The starting design is an antibody Fv modelled against a bacterial YqcC-like domain-containing protein, with both of its chains resting on a largely helical patch of the target.

Target sequence: MSIEKQILYKLQLIEATMKTVGTWKDYPPKPEAFESSEPFCINTMSADEWLQWVLIPRMRALIEKKASLPTAFSIAPYFEEVYKEEIERLLPLLEHLRALDSLFTQDA

Starting design: VH: QVQLVQSGAEVKKPGASVKVSCKAFGYTFTNNLIHWVRQAPGQGLEWVGWINADNGDTNYAQKFQGRVTMTRDTSISTAYMELSRLRSDDTAVYYCARESTNWFKPEGLEYWGQGTMVTVSS VL: DIQMTQSPSSVSASVGDRVTIACRASQSVYTLFNWYQQRPGKAPQLLIYAASKLHSGVPSRFSGSGSGTDFTLTINSLQPEDFATYYCQQDVESPYTFGGGTKLEIK

The two are predicted to dock like this:
Amino acid sequence: MSIEKQILYKLQLIEATMKTVGTWKDYPPKPEAFESSEPFCINTMSADEWLQWVLIPRMRALIEKKASLPTAFSIAPYFEEVYKEEIERLLPLLEHLRALDSLFTQDA
Amino acid sequence: QVQLVQSGAEVKKPGASVKVSCKAFGYTFTNNLIHWVRQAPGQGLEWVGWINADNGDTNYAQKFQGRVTMTRDTSISTAYMELSRLRSDDTAVYYCARESTNWFKPEGLEYWGQGTMVTVSS
Amino acid sequence: DIQMTQSPSSVSASVGDRVTIACRASQSVYTLFNWYQQRPGKAPQLLIYAASKLHSGVPSRFSGSGSGTDFTLTINSLQPEDFATYYCQQDVESPYTFGGGTKLEIK
């Protein structure tokens, strides 16, 4: 399975898990939230909102266009910090995020 | 500086084919999508498809599937769009436009060719 | 296919005016959304990408906003060179559809 297909599969698992644990919402952040210049839009939206409304859609769109993948991609540490007070409930989601990160450090 | 230069205007009869070229200057031809967008006289923009300059993969709007073929020649930094079985409603200006496939670059159609008028008349 | 609906189809304004142009997508396009300017007789030019980010060289009087399905382009203090047709485009999925255009005319 190509690296692109592996990434798409992990994004499916992340989405499904977010729906199961209740972090997936039916409504977007306010438009102003997307105008942030900070990493993860940390000053304007929650980590869950960033994952659902920024990362997942952008990554899917870039893979459809066969975009070059980054060689340095790491989001799990941010979510480890955010989720530390709810780790038992959110561990399945965190494990998928760690697995996603690992795909960008593998060459074969 | 980045520039896309297209071939000249074409006049065709219904049922014929046309092949428009788009030559790139001032950047690495690979690591980009070349989009084709058309505009009928007095009308808006209509997306035709793209070709990945790197690997030659294509993606066509369903409306054109079976009539359009996009190719490229990396040795001369040129993309081509061929439209077959022309009809009068294919009369339009055909633009090529570049989009970077680099993860860290801005999205969108950054650079456009000057356009190629294709007139289909009986 | 994702349909992109622009409004108004045309607008008359004077130099120095503020103009807002709207675009609605038939389903969420998140912020994968671009604006283009086309002057008469010229190829389109990228104006805004990712809903709100100005392309290199675009004057700061242009701004974009929106996410999901509802987007706006705002031009503050219109200049003579801004009289053109403006197109939105979604960048989520093929076919990468454009809106019908908004023609901005001098009053």

Binder residues carry the prefix H: (heavy chain) or L: (light chain), and target residues have none. Numbering runs sequentially along each chain and follows no antibody scheme. Every structure and every effect on binding described here comes from computation, not experiment.

In the starting model, the target's K65 lies against H:L33, H:W50 and L:Y96 and forms salt bridges with H:E99 and L:D91. In CDR-H3, H:W103 meets M59, L62 and P70, H:F104 meets P70, H:T101 meets A67, and H:E107 pairs with R58. In CDR-L1, L:Y30 rests on W53 and P57, L:T31 on F34, and L:L32 on P57 and R58. L:S94 and L:Y96 of CDR-L3 hydrogen-bond to E64. Each mutant is compared with the baseline, the best design up to that point.

Once L:T31V and L:Y96L are in place, the binder is predicted to hold the target about as before. Valine, similar in shape to threonine, keeps the contact with F34. Leucine gives up the tyrosine's contacts with E64 and K65, but new hydrogen bonds may compensate: one from L:S94 to E64, and a backbone bond between H:K105 and R58. Neither change is kept.

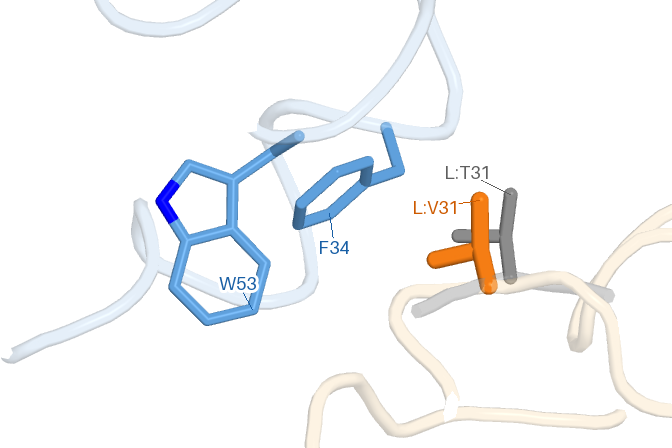
L:T31V near F34 and W53, with the old side chain gray, the new one orange and target residues blue. Only one of the repeated predictions is pictured each time, with dashes for its possible hydrogen bonds; the description keeps to bonds found in a majority of the models.

The mutant with L:Y30L and L:Y96R seems, by computation, to bind far less strongly than the baseline and is dropped. It has no reliable placement on the target, so its contacts cannot be read. Losing the ring against W53 and P57 could be responsible, as could bringing a positive charge near K65.

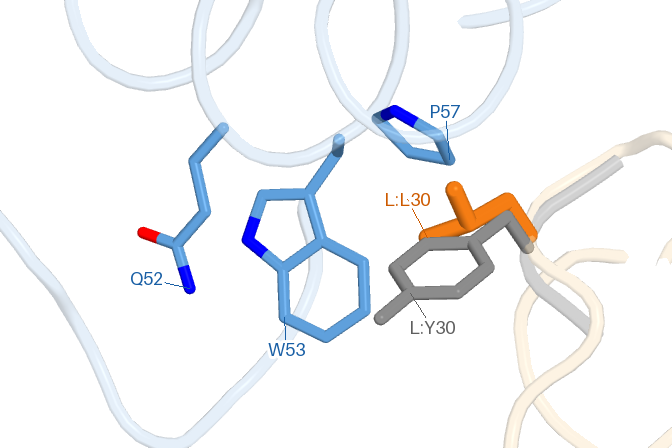
L:Y30L, laid onto the earlier design's pose, near Q52, W53 and P57.

Under L:L32F and L:S94T, interaction with the target is expected to be strongly disfavoured. The model finds no convincing arrangement, and the baseline stands. Phenylalanine may be too bulky for the leucine's place against P57 and R58, while a branched threonine could disturb the backbone hydrogen bond to E64.

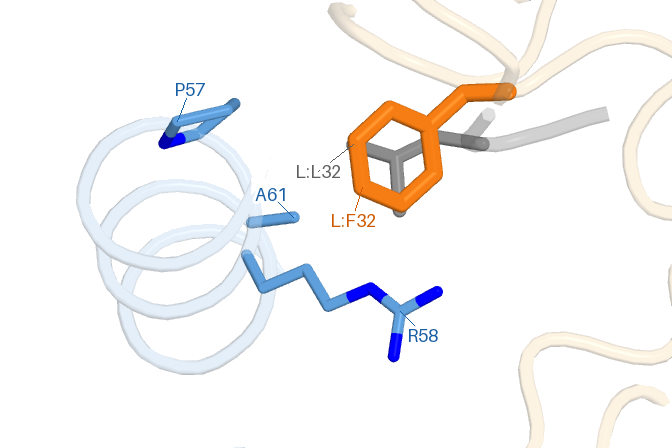
L:L32F beside P57, R58 and A61.

Once H:W103H and L:Y30M are introduced, predicted binding is much looser. The complex becomes uncertain, and both changes are discarded. Two aromatic contacts are altered together: a smaller, more polar histidine replaces the tryptophan on M59, L62 and P70, and a flexible methionine replaces the tyrosine on W53 and P57. Either could account for the loss.

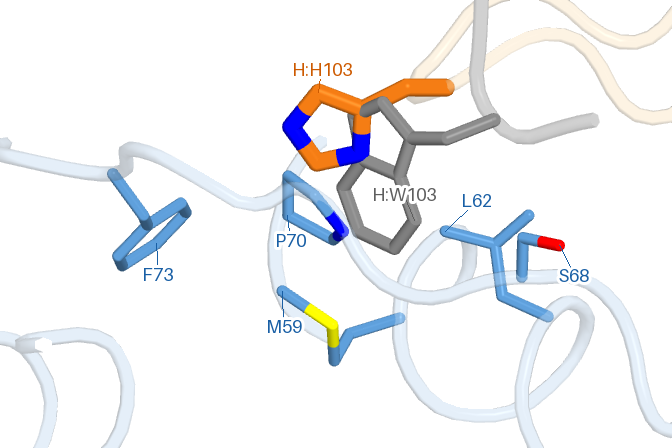
H:W103H with M59, L62, S68, P70 and F73.

The single mutant L:Y30S appears in the model to bind far more weakly than the baseline and is set aside. Here one change is enough to leave the binder without a dependable pose. Tryptophan and proline both pack well against aromatic rings, and serine is probably too small to cover W53 and P57 as tyrosine does.

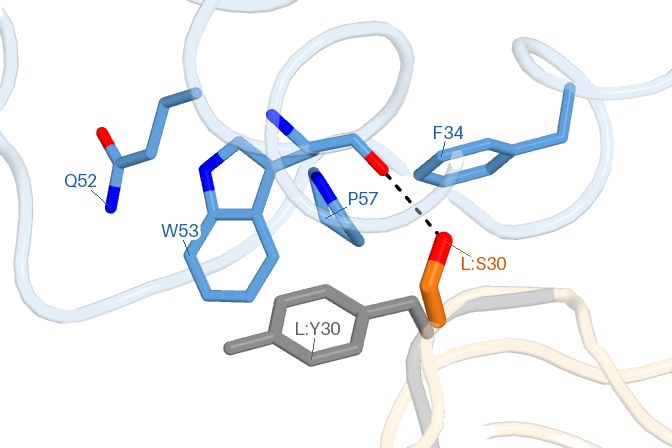
L:Y30S with F34, Q52, W53 and P57.

With L:Y30E and L:V92L, the computed interaction is heavily disfavoured, and neither is retained. No trustworthy pose emerges. Glutamate puts a charge where a ring lay on W53 and P57, while leucine enlarges a residue that only grazed A61 and E64. The serine mutant makes the missing tyrosine the likelier cause.

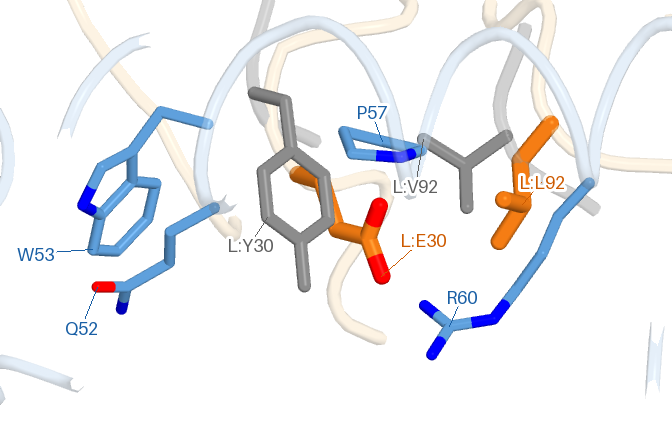
L:Y30E and L:V92L, shown with Q52, W53, P57 and R60.

Once H:N52Q and L:L32F are made, the binder is expected to bind far more loosely. Its position is again unresolved, and the baseline is unchanged. H:N52 only brushed K65 and K66, whereas L:L32 sat against P57 and R58. Both mutants containing L:L32F fare badly, which suggests crowding at this helix, although neither tests it alone.

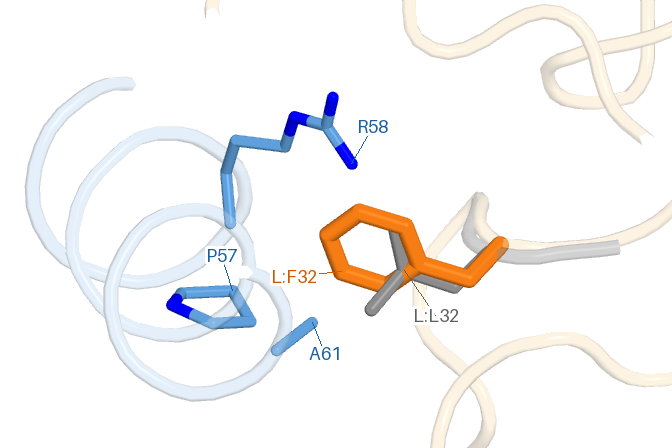
L:L32F and the target's P57, R58 and A61.

The H:T101P mutant is predicted to bind more strongly than the baseline. Proline keeps the contact with A67 and adds one with K65, and nearby H:W103 now reaches L55 and R58. The gain comes even though H:F104 leaves P70 and H:E107 loses its salt bridge to R58. Proline restricts the backbone and may hold CDR-H3 in a shape that suits this surface. This mutant becomes the baseline.

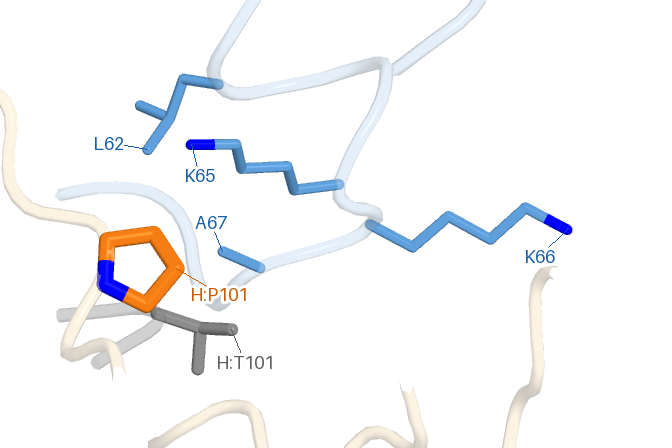
H:T101P beside L62, K65, K66 and A67.

Under H:W103F and H:F104D, the modelled interaction is favoured, and both changes are carried forward. Phenylalanine keeps the tryptophan's packing on L55, R58 and M59 and also meets P70, so a smaller nonpolar ring appears sufficient here. At H:104, a ring with no lasting contact gives way to an aspartate at the edge of R58, where opposite charges may help. Their separate contributions are unknown.

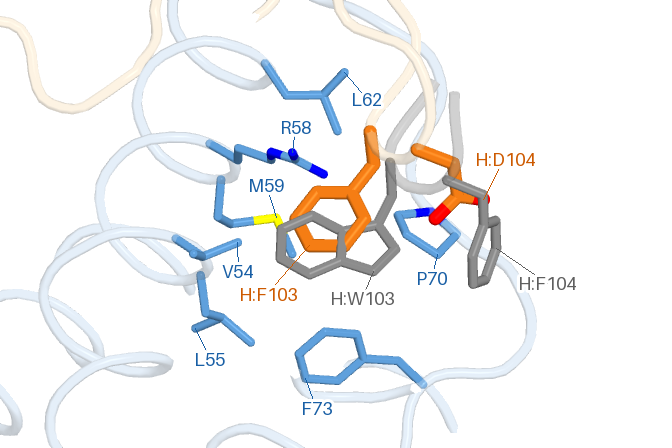
H:W103F and H:F104D with V54, L55, R58, M59, L62, P70 and F73.

Once L:E93R is in place, predicted binding stays much as before, and the change is not kept. Reversing a negative charge near E64 might look attractive, but both side chains only skim that residue, perhaps too lightly for charge to matter. An added contact between L:L32 and R58 brings no clear benefit.

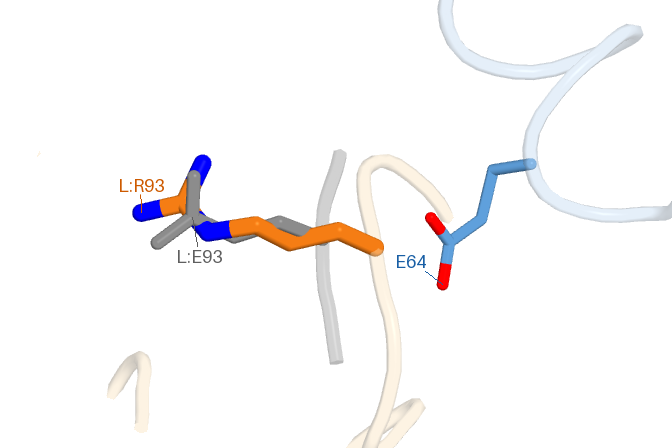
L:E93R near E64.

The mutant with H:P101F and H:N102Y seems, in the calculation, to bind far less strongly than the baseline and is rejected. Phenylalanine keeps K65 but trades A67 for A61 and L62, and tyrosine finds no stable partner where asparagine grazed L62. H:W50 and H:N52 gain contacts with K66, and H:F103 with F73, but the baseline's salt bridge from H:D57 to K66 breaks. The new contacts may not repay the loss of that bridge and of the proline's restraint.

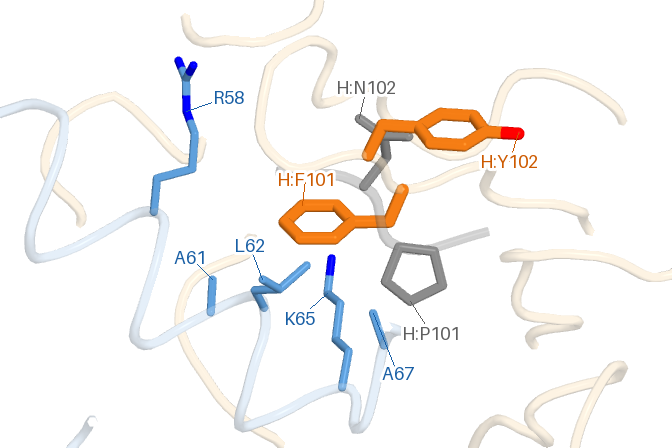
H:P101F and H:N102Y with R58, A61, L62, K65 and A67.

With H:N52Q and H:N55S in CDR-H2, interaction is predicted to be favoured, and the pair joins the baseline. The contacts do not explain why: H:52 only brushes K65 and K66 before and after, and H:55 has no consistent partner in either form. That H:N52Q is tolerated here adds to the suspicion that L:L32F caused their earlier joint loss.

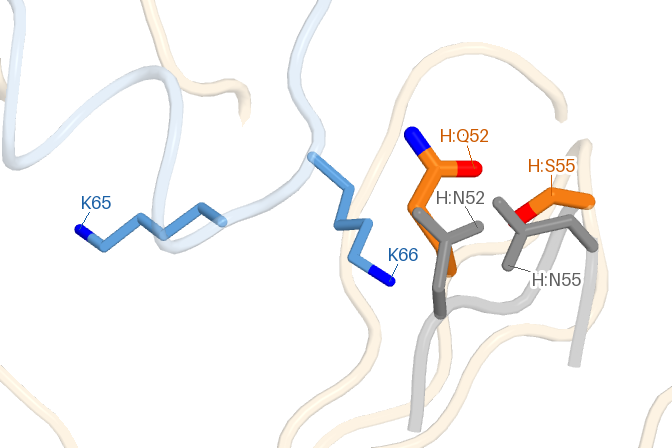
H:N52Q and H:N55S, shown with K65 and K66.

Once L:S28L and L:V92K are introduced, the binder is expected to bind about as tightly as before, so the baseline stays. Leucine settles against W53, which serine scarcely reached, while lysine makes only glancing contact with A61. L:L32 gains packing on A61, but H:D57 loses its salt bridge to K66. These gains and losses may cancel.

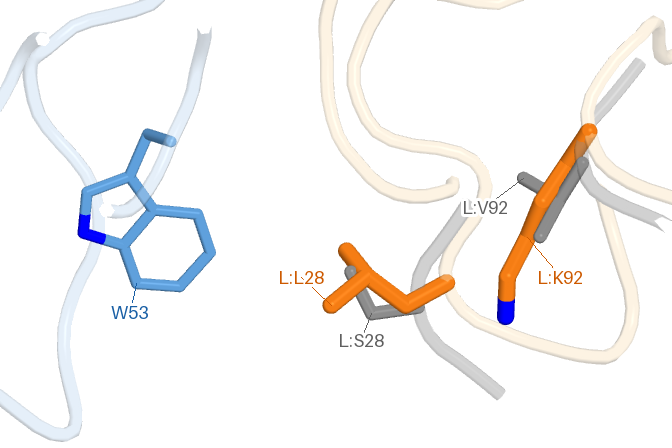
L:V92K and L:S28L, shown with W53.

The mutant with L:Y30E and L:D91N is computed to bind far more weakly than the baseline and is discarded. Glutamate still lies on W53 and P57, but a carboxylate is probably a poor substitute for a ring there. Asparagine reduces the salt bridge with K65 to a hydrogen bond. A new contact between L:K53 and E35 does not rescue the pair.

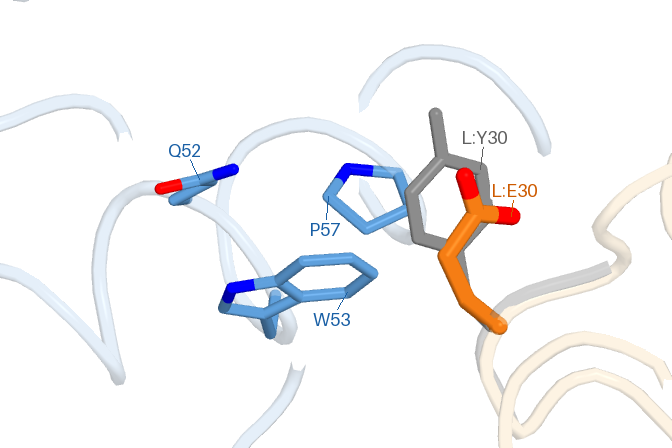
L:Y30E beside Q52, W53 and P57.

Under L:D91L alone, the predicted interaction is disfavoured, and the aspartate is retained. Leucine cannot form the salt bridge and only grazes A61 and K65, while L:S52 loses its contact with E35. This isolated change suggests that the closely surrounded lysine benefits from a negative partner at L:91, even with H:E99 present.

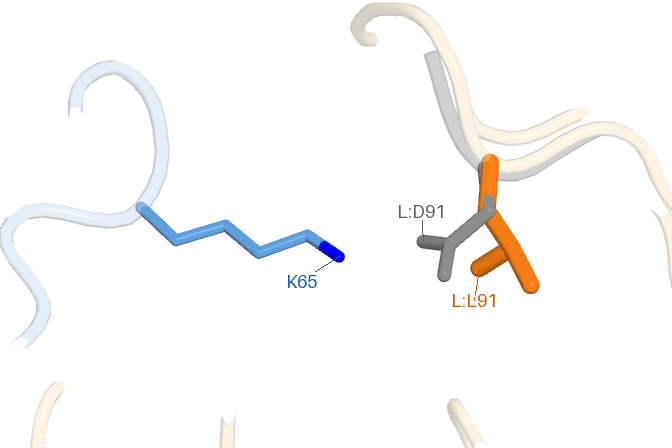
L:D91L next to K65.

The best design overall carries H:N52Q, H:N55S, H:T101P, H:W103F and H:F104D, with the light chain unchanged. It is predicted to bind far better than the starting design, and its interface is modelled with confidence.

Final design: VH: QVQLVQSGAEVKKPGASVKVSCKAFGYTFTNNLIHWVRQAPGQGLEWVGWIQADSGDTNYAQKFQGRVTMTRDTSISTAYMELSRLRSDDTAVYYCARESPNFDKPEGLEYWGQGTMVTVSS VL: DIQMTQSPSSVSASVGDRVTIACRASQSVYTLFNWYQQRPGKAPQLLIYAASKLHSGVPSRFSGSGSGTDFTLTINSLQPEDFATYYCQQDVESPYTFGGGTKLEIK

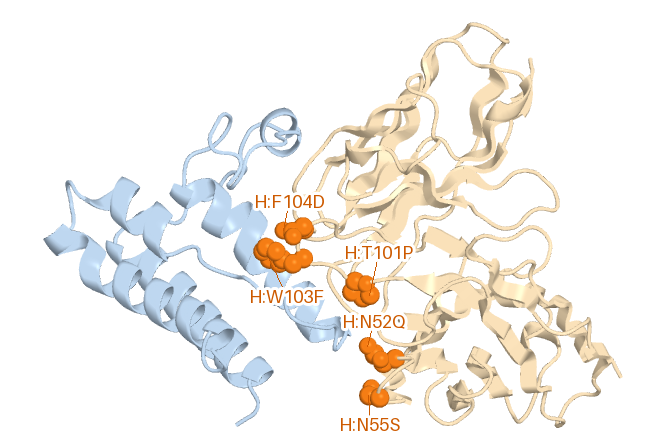
The final complex, with the target pale blue, the binder pale orange and side chains that differ from the start as orange spheres.

Against this target, the predictions favour a binder that surrounds K65, with acidic side chains at H:99 and L:91 and packing from H:L33, H:W50, H:P101 and L:Y96, while H:D57 pairs with K66. In CDR-H3 they favour proline at H:101 and, taken as a pair, phenylalanine at H:103 against L55, R58, M59 and P70 with aspartate at H:104 beside R58. H:Q52 and H:S55 are also favoured together, for no evident structural reason. In CDR-L1, the preference is for tyrosine at L:30 over W53 and P57, and probably for a leucine-sized residue at L:32.

The changes tried at L:28, L:31 and L:93 appear tolerated but offer no predicted gain. The predictions argue against replacing L:Y30 with a small or charged residue and against removing the charge at L:91. Less certainly, since the evidence comes from paired changes, they also discourage bulky rings at L:32 or at H:101 and H:102.